A lone tryptophan, set in a helix beside a phenylalanine, marked the site examined on the target, a HigA family addiction module antitoxin from the Terrabacteria group. All structures and effects on binding described here were computed rather than measured.

Target sequence: MHIAYRLAKEIHIPQSRISDILSGERGITADTAMRFAMYFGTTPQFWLNIQNQYDLDMLKVSGKIVNMSDIRPYNLMQG

Starting nanobody, numbered sequentially along the chain: QVQLQESGGGLVQAGGSLRLSCTYSGQTSSVRGAGWFRQAPGKERETVATINISNGGTQYADAVKGRFTISRDNAKDTVYLEMNSLKPEDTAVYYCASFVLSSSVGSLVNWGQGTQVTVSS

Predicted starting complex, target first:
Amino acid sequence: MHIAYRLAKEIHIPQSRISDILSGERGITADTAMRFAMYFGTTPQFWLNIQNQYDLDMLKVSGKIVNMSDIRPYNLMQG
Amino acid sequence: QVQLQESGGGLVQAGGSLRLSCTYSGQTSSVRGAGWFRQAPGKERETVATINISNGGTQYADAVKGRFTISRDNAKDTVYLEMNSLKPEDTAVYYCASFVLSSSVGSLVNWGQGTQVTVSS
Repeated sequence: MHIAYRLAKEIHIPQSRISDILSGERGITADTAMRFAMYFGTTPQFWLNIQNQYDLDMLKVSGKIVNMSDIRPYNLMQG
Repeated sequence: QVQLQESGGGLVQAGGSLRLSCTYSGQTSSVRGAGWFRQAPGKERETVATINISNGGTQYADAVKGRFTISRDNAKDTVYLEMNSLKPEDTAVYYCASFVLSSSVGSLVNWGQGTQVTVSS
């Protein structure tokens, strides 16, 4: 399937950018989200929101949250 | 690949209601978003509603806000469009789409074949 080549040509970005997005090497930027929105008929927010949720999901799966376990919530009663 | 099948279209009088269903199959764990789109004869395909599969967040076209509701049932790999207070201008072929972030699928968007909705005055 050469969908990445056709998509890249139609939205005027390098094919490698689409391949990197699909592999997880590159996130969807605002510029790319706008281009996807124009081509597919969505809002750019749709693309940014699914990227944001993907990034949070990958953080949880990665185990990196363990490195954040000593972060204490701000105590609003002190402020 | 992800395959999609729409159902639930038909003929309905203005003011009536319909529920469309879209079931996706194949590499369904890669589906991160879904949406309903429509195309009337001689017009461009337009977005009706989208949904984030993971958190349920939705967006609607202005023309359908308050009348249409998109929802998901992740256990059934199914997305729905509840259409109420239908108007003749809602007449179109309605397409389901899935949005995927996965190198193994190789395609960001997959489309169903469409289901006709006709609203008579």

The starting design had no reliable pose on the target, so no contacts were known for the residues replaced in the first mutant, A34I in CDR1 and I51Q in CDR2. Predicted affinity was essentially unchanged. The mutant could not be placed with confidence either, and the starting design was retained.

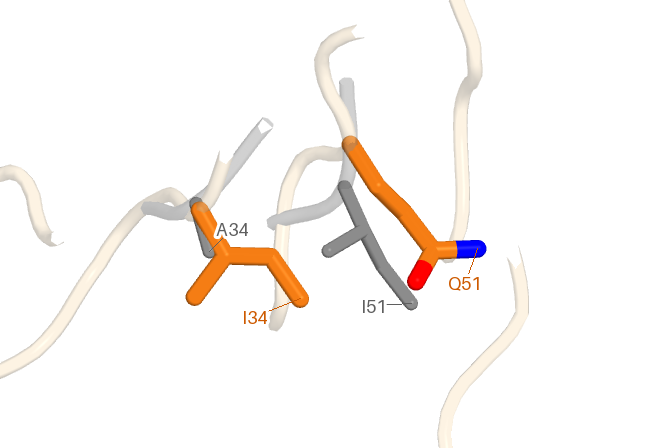
A34I and I51Q, with old side chains in gray and new ones in orange; target residues, blue in the close-ups, are too distant to appear here. Dashes in these pictures mark polar contacts in a single prediction; the text follows the consensus of the predictions, so the two can differ.

R32Y replaced a CDR1 arginine, likewise without assignable contacts, with tyrosine. This mutant was expected to be a stronger binder and became the best design so far. The nanobody now adopted a defined pose, with Y32 lying against target I50, Q53, Y54 and D57 and hydrogen bonding to D57. Tyrosine probably suited this helical face because its ring could cover nonpolar surface while its hydroxyl reached the carboxylate.

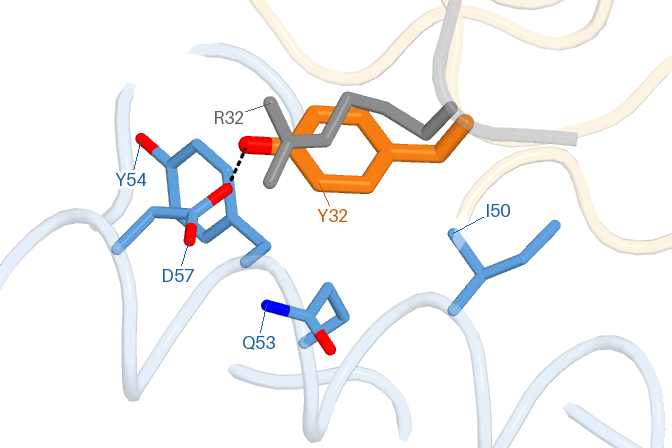
R32Y beside target I50, Q53, Y54 and D57.

Two CDR3 mutations, F99V and V109W, were made on that background. F99 had contacted target F40, F46 and W47, whereas V109 had reached only F40. Predicted affinity was higher, and both mutations joined R32Y in the best design so far. W109 now engaged all three target aromatics, and V99 sat against F46, W47 and I50. Elsewhere, binder L108 gained contact with target L7, and binder S103 lost a backbone hydrogen bond to target L22. Moving the large ring to position 109 may have improved the fit to the aromatic cluster, although neither mutation was tested alone.

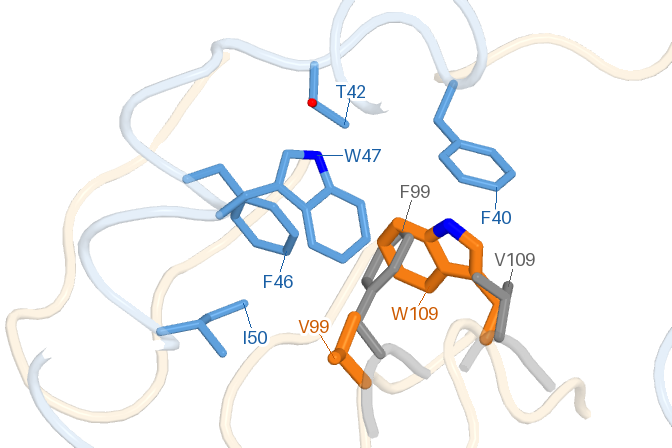
F99V and V109W among target F40, T42, F46, W47 and I50.

S103R put a long, charged side chain in place of a CDR3 serine that only grazed target S23 and Y54. Predicted affinity stayed about level, and the mutation was not kept. The arginine reached target M58, but a flexible contact at the edge of the site probably contributed little.

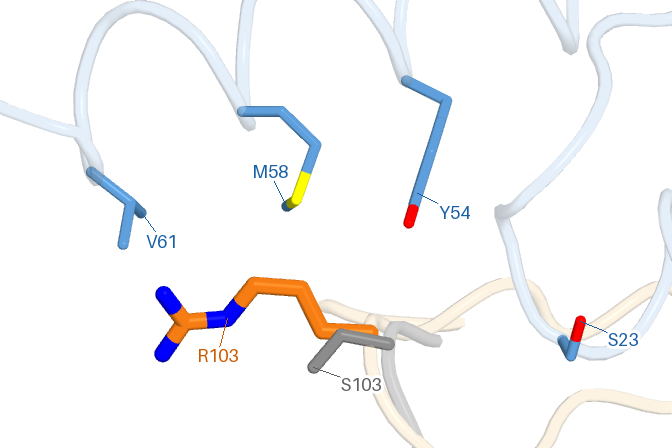
S103R with target S23, Y54, M58 and V61.

The next mutant combined G33V in CDR1 with L101I in CDR3. G33 had lain just within reach of target F46 and I50, and L101 had rested on I50 and Y54. The result was expected to be a much weaker binder, and no reliable pose remained. Valine may have needed space that glycine left free, or the branching of isoleucine near the backbone may have spoiled the fit against the target helix.

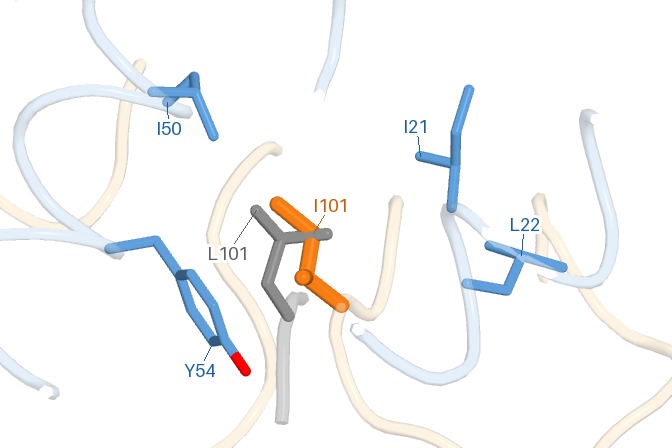
L101I with target I21, L22, I50 and Y54.

S54G removed a CDR2 side chain that contacted target Q53, while L108R replaced a CDR3 leucine surrounded by target L7, L22, F36, F40 and W47. Predicted affinity was far lower, and the nanobody could no longer be placed with confidence. The cost of burying a charge in that hydrophobic pocket was the likeliest cause, though loss of the serine could have contributed.

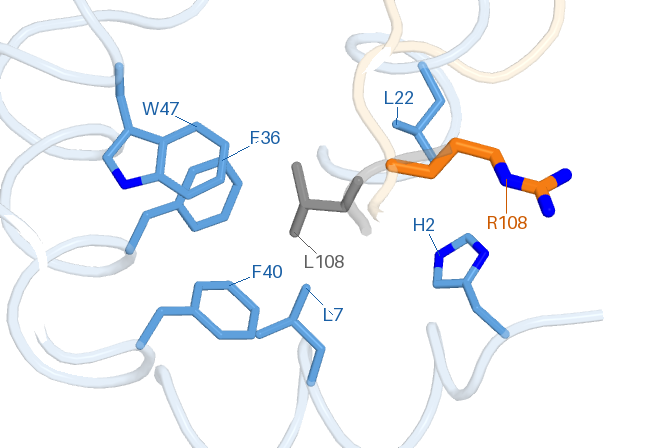
L108R, laid onto the earlier design's pose, with target H2, L7, L22, F36, F40 and W47.

I51P changed a single CDR2 residue that had only marginal contact with target F46. The mutant was expected to be a far weaker binder than the best design so far, and it lacked a defined pose. So small a contact did not explain the loss. Proline restricts the backbone and removes an amide hydrogen, so it may have distorted the strand leading into the CDR2 loop.

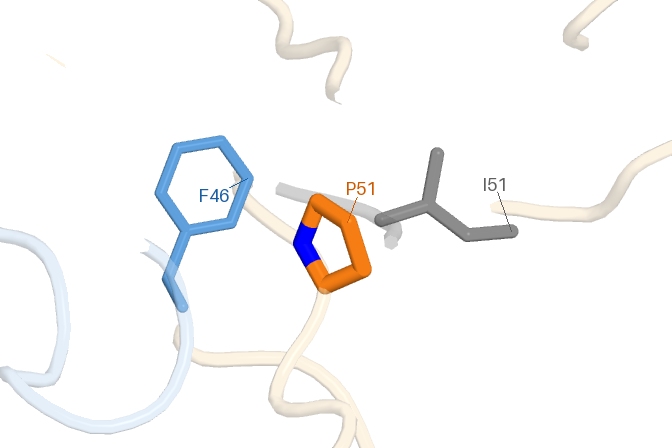
I51P near target F46.

G33T and N52W enlarged two residues in light contact with the target: G33 near F46 and I50, and N52, in CDR2, near F46, N49 and I50. Predicted affinity fell sharply, with no dependable pose for the complex. Crowding against the target helix was a plausible reason. Both branched replacements of G33 had now accompanied a large loss, but each came with a second mutation.

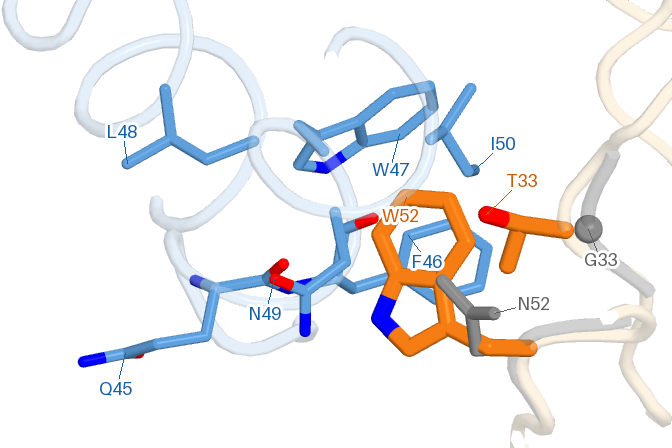
N52W and G33T, laid onto the earlier design's pose, with target residues Q45 through I50.

T50Y in CDR2 was paired with S102G in CDR3. T50 had sat against target F46, and S102 had brushed L22, S23, G24 and Y54. The pair gave a much lower predicted affinity and left the binding orientation unresolved. Tyrosine may have been too large for the space beside target F46, while glycine may have loosened CDR3.

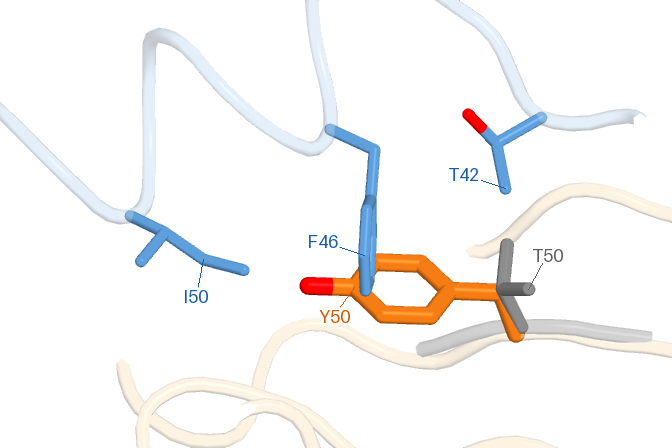
T50Y, laid onto the earlier design's pose, with target T42, F46 and I50.

Q59Y altered a CDR2 residue resting on target T43, and W109H shrank the ring that lay against target F40, F46 and W47. This mutant was expected to be a much weaker binder. No trustworthy pose was available to show new contacts. A smaller, more polar histidine probably covered the aromatic cluster less well than tryptophan, although an effect of Y59 could not be excluded.

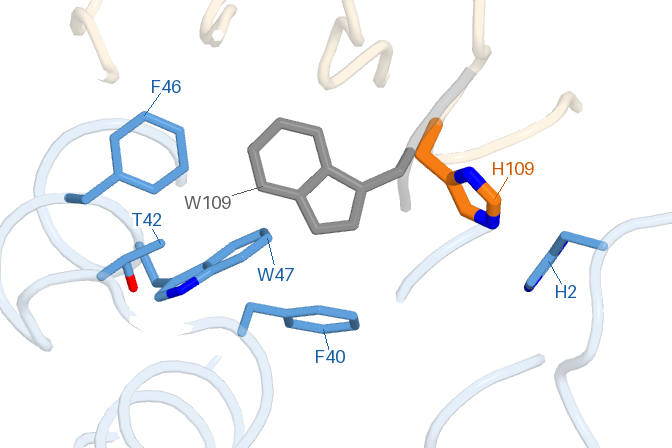
W109H, laid onto the earlier design's pose, with target H2, F40, T42, F46 and W47.

S54V and G106S replaced the serine contacting target Q53 and a CDR3 glycine that skimmed target L22. Predicted affinity was lower. V54 still contacted Q53 and S106 reached target M1, while binder Q59 and S107 gained contacts with target T42 and I3, respectively. These added contacts did not account for the decline, which illustrated that touching more of the target need not improve a prediction.

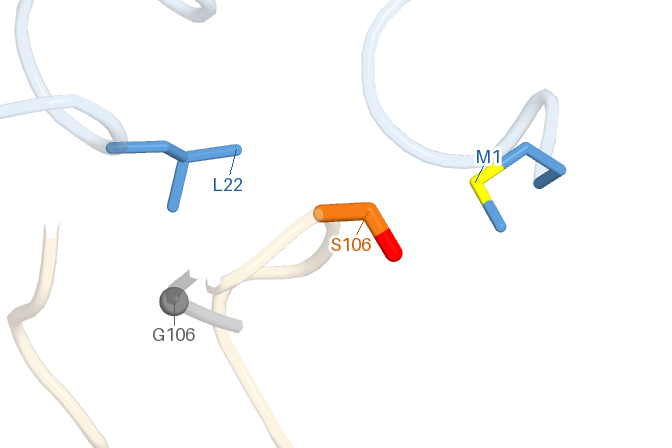
G106S with target M1 and L22, the old binder laid onto the new pose.

V99I and L101W added bulk at two hydrophobic CDR3 positions. V99 had contacted target F46, W47 and I50, and L101 had contacted I50 and Y54. The mutant was expected to be a weaker binder. I99 kept the same partners, and W101 extended to target I28 and Q51 while retaining those of the leucine. The contacts alone gave no clear reason, but the larger side chains may have strained an already close fit.

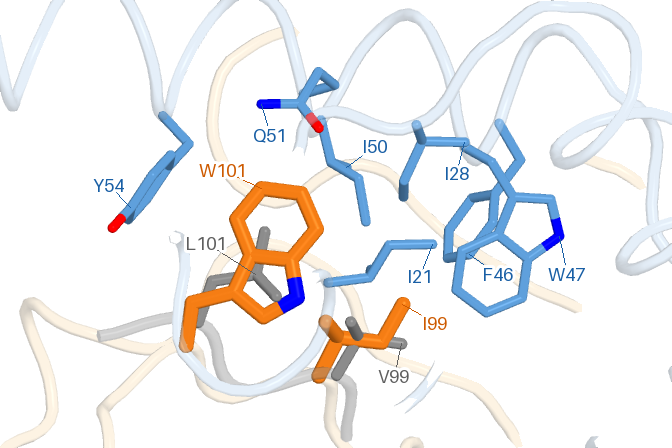
L101W and V99I with target I21, I28, F46, W47, I50, Q51 and Y54.

S102H and S107P changed two CDR3 serines, the former loosely adjoining target L22, S23, G24 and Y54 and the latter just reaching L22. Predicted affinity dropped below that of the best design so far. H102 lay against target Y54 and hydrogen bonded to it, and P107 remained at the fringe of L22. Binder Q59 gained target T42, but binder L108 lost target L7. A shift in the loop, perhaps imposed by proline, may have outweighed the new hydrogen bond.

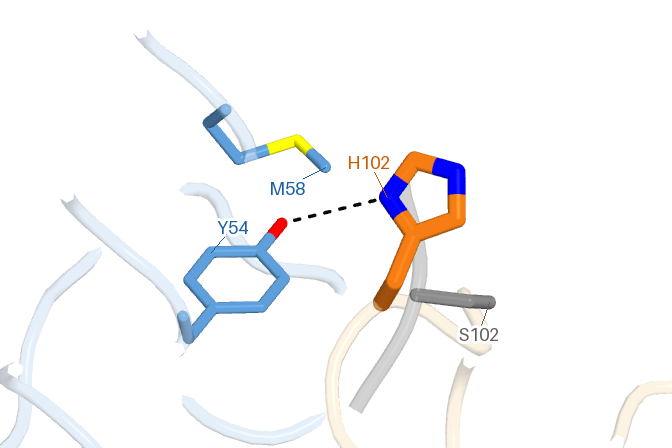
S102H with target Y54 and M58.

T50Y and L101I were then tested together, replacing the threonine on target F46 and the leucine on target I50 and Y54. Predicted affinity was far lower, and no reliable pose emerged. Each mutation had already appeared in a mutant with a similar loss. A poor steric fit at either position was consistent with these results, but the two could not be separated.

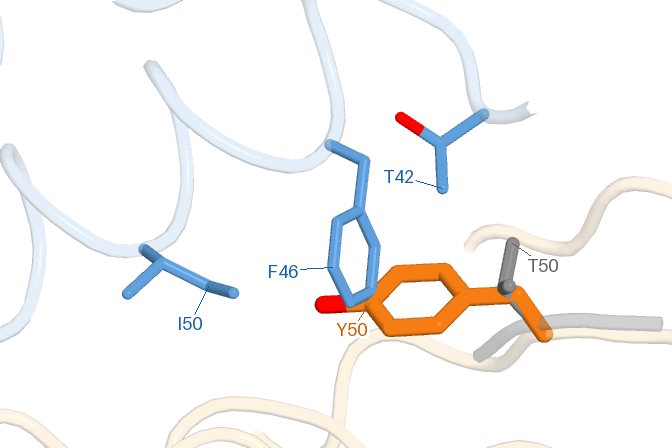
T50Y superimposed on the earlier design's pose, beside target T42, F46 and I50.

S103D introduced a negative charge where serine had lightly touched target S23 and Y54, and L108F enlarged the leucine held by target L7, L22, F36, F40 and W47. The combination was expected to be a weaker binder. F108 kept those partners and added target I21, while D103 retained only a faint contact with S23. The pocket evidently admitted a ring in the model, but the ring may have fitted less comfortably than leucine, or the aspartate may have been unfavorable.

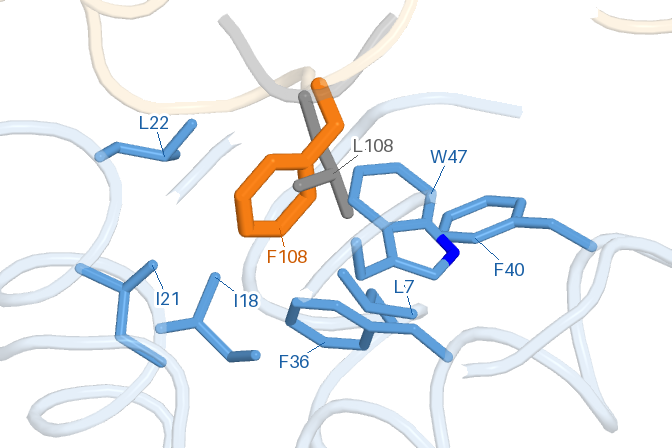
L108F among target L7, I18, I21, L22, F36, F40 and W47.

L101F and L108I exchanged two CDR3 leucines for other hydrophobic residues, one on target I50 and Y54 and the other in the pocket around target F36 and W47. Predicted affinity was much lower, and the pose became uncertain. Because both positions stayed nonpolar, the loss suggested that side-chain shape mattered at one or both.

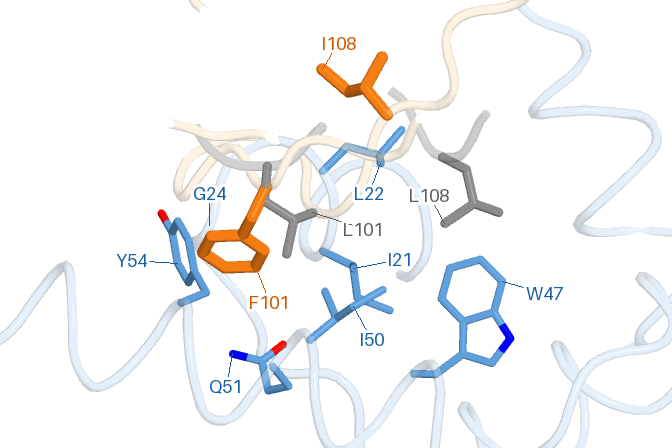
L108I and L101F, laid onto the earlier design's pose, with target I21, L22, G24, W47, I50, Q51 and Y54.

N55S in CDR2 and G106H in CDR3 replaced residues with only glancing contacts, to target N49 and L22, respectively. This mutant was expected to be a stronger binder and became the best design so far. H106 lay against target L22, G24 and Y54, and its backbone hydrogen bonded to the backbone of L22. S55 made no consistent contact, and binder L108 no longer reached target L7. The histidine plausibly helped by bridging two segments of the target, although its effect was not isolated from that of N55S.

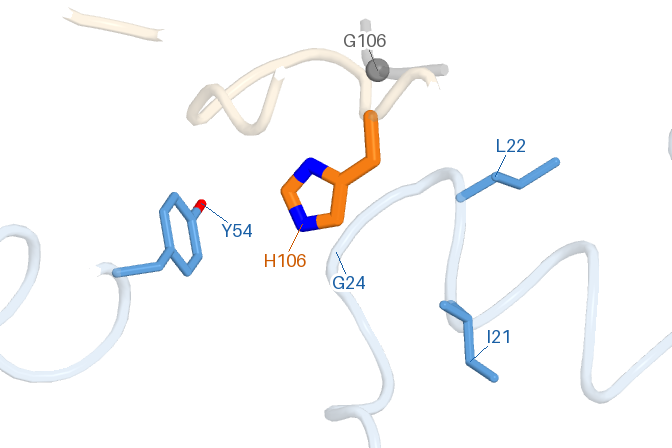
G106H with target I21, L22, G24 and Y54.

On this new background, N52L replaced an asparagine that grazed target N49 and I50, and S104K replaced a CDR3 serine that grazed target S23. Predicted affinity showed little change, and neither mutation was kept. L52 settled against target F46, N49 and I50, whereas K104 had no persistent partner. The extra nonpolar contact either added little or was offset by the lysine.

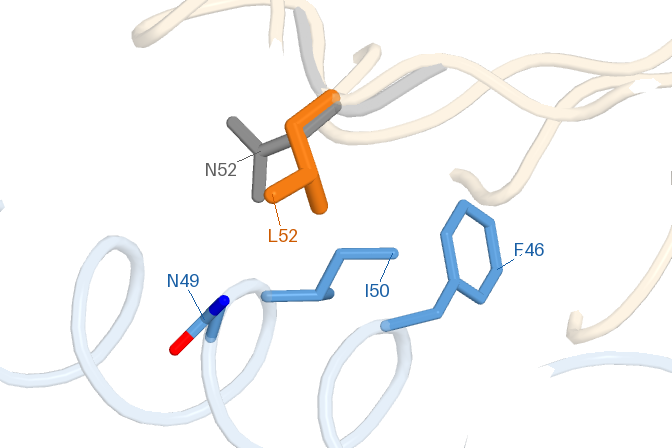
N52L with target F46, N49 and I50.

The best design overall carried R32Y, N55S, F99V, G106H and V109W. It was expected to be a far stronger binder than the starting nanobody, although its modelled interface was only moderately confident.

Final sequence: QVQLQESGGGLVQAGGSLRLSCTYSGQTSSVYGAGWFRQAPGKERETVATINISSGGTQYADAVKGRFTISRDNAKDTVYLEMNSLKPEDTAVYYCASVVLSSSVHSLWNWGQGTQVTVSS

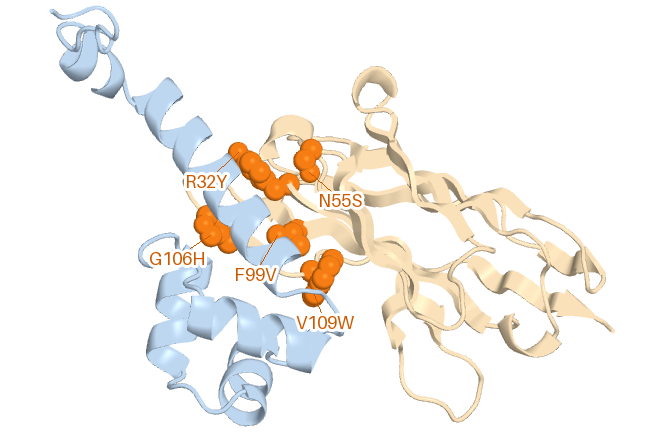
The whole final complex, with the target in pale blue, the binder in pale orange and side chains that differ from the start as orange spheres.

Taken together, the predictions favored a binder that covered the target's aromatic cluster with closely fitted hydrophobic CDR3 side chains. Tryptophan at 109 lay over target F40, F46 and W47, a small valine at 99 met F46, W47 and I50, and leucine at 108 occupied the pocket formed by L22, F36, F40 and W47. Further along the target helix, leucine at 101 covered I50 and Y54, as did tyrosine at 32, which also hydrogen bonded to D57 and was the only gain traced to a single mutation. Histidine at 106 linked target L22 and G24 with Y54. Polar binder residues completed the rim: T50 rested on target F46 and Q59 on target T43, while hydrogen bonds joined framework T47 to the backbone of target F40, S54 to target Q53, and the S102 backbone to target Y54.

The predictions disfavored proline at binder position 51. With the caution that the evidence came from paired mutations, they also disfavored branched residues in place of G33, tyrosine at 50, glycine or valine at 54, histidine at 109, and every replacement tried for L101, S102 or L108, including the hydrophobic swaps at the leucines. Mutants with a positive charge at the peripheral positions 103 or 104 offered no predicted benefit, and additional contacts alone were a poor guide to higher predicted affinity.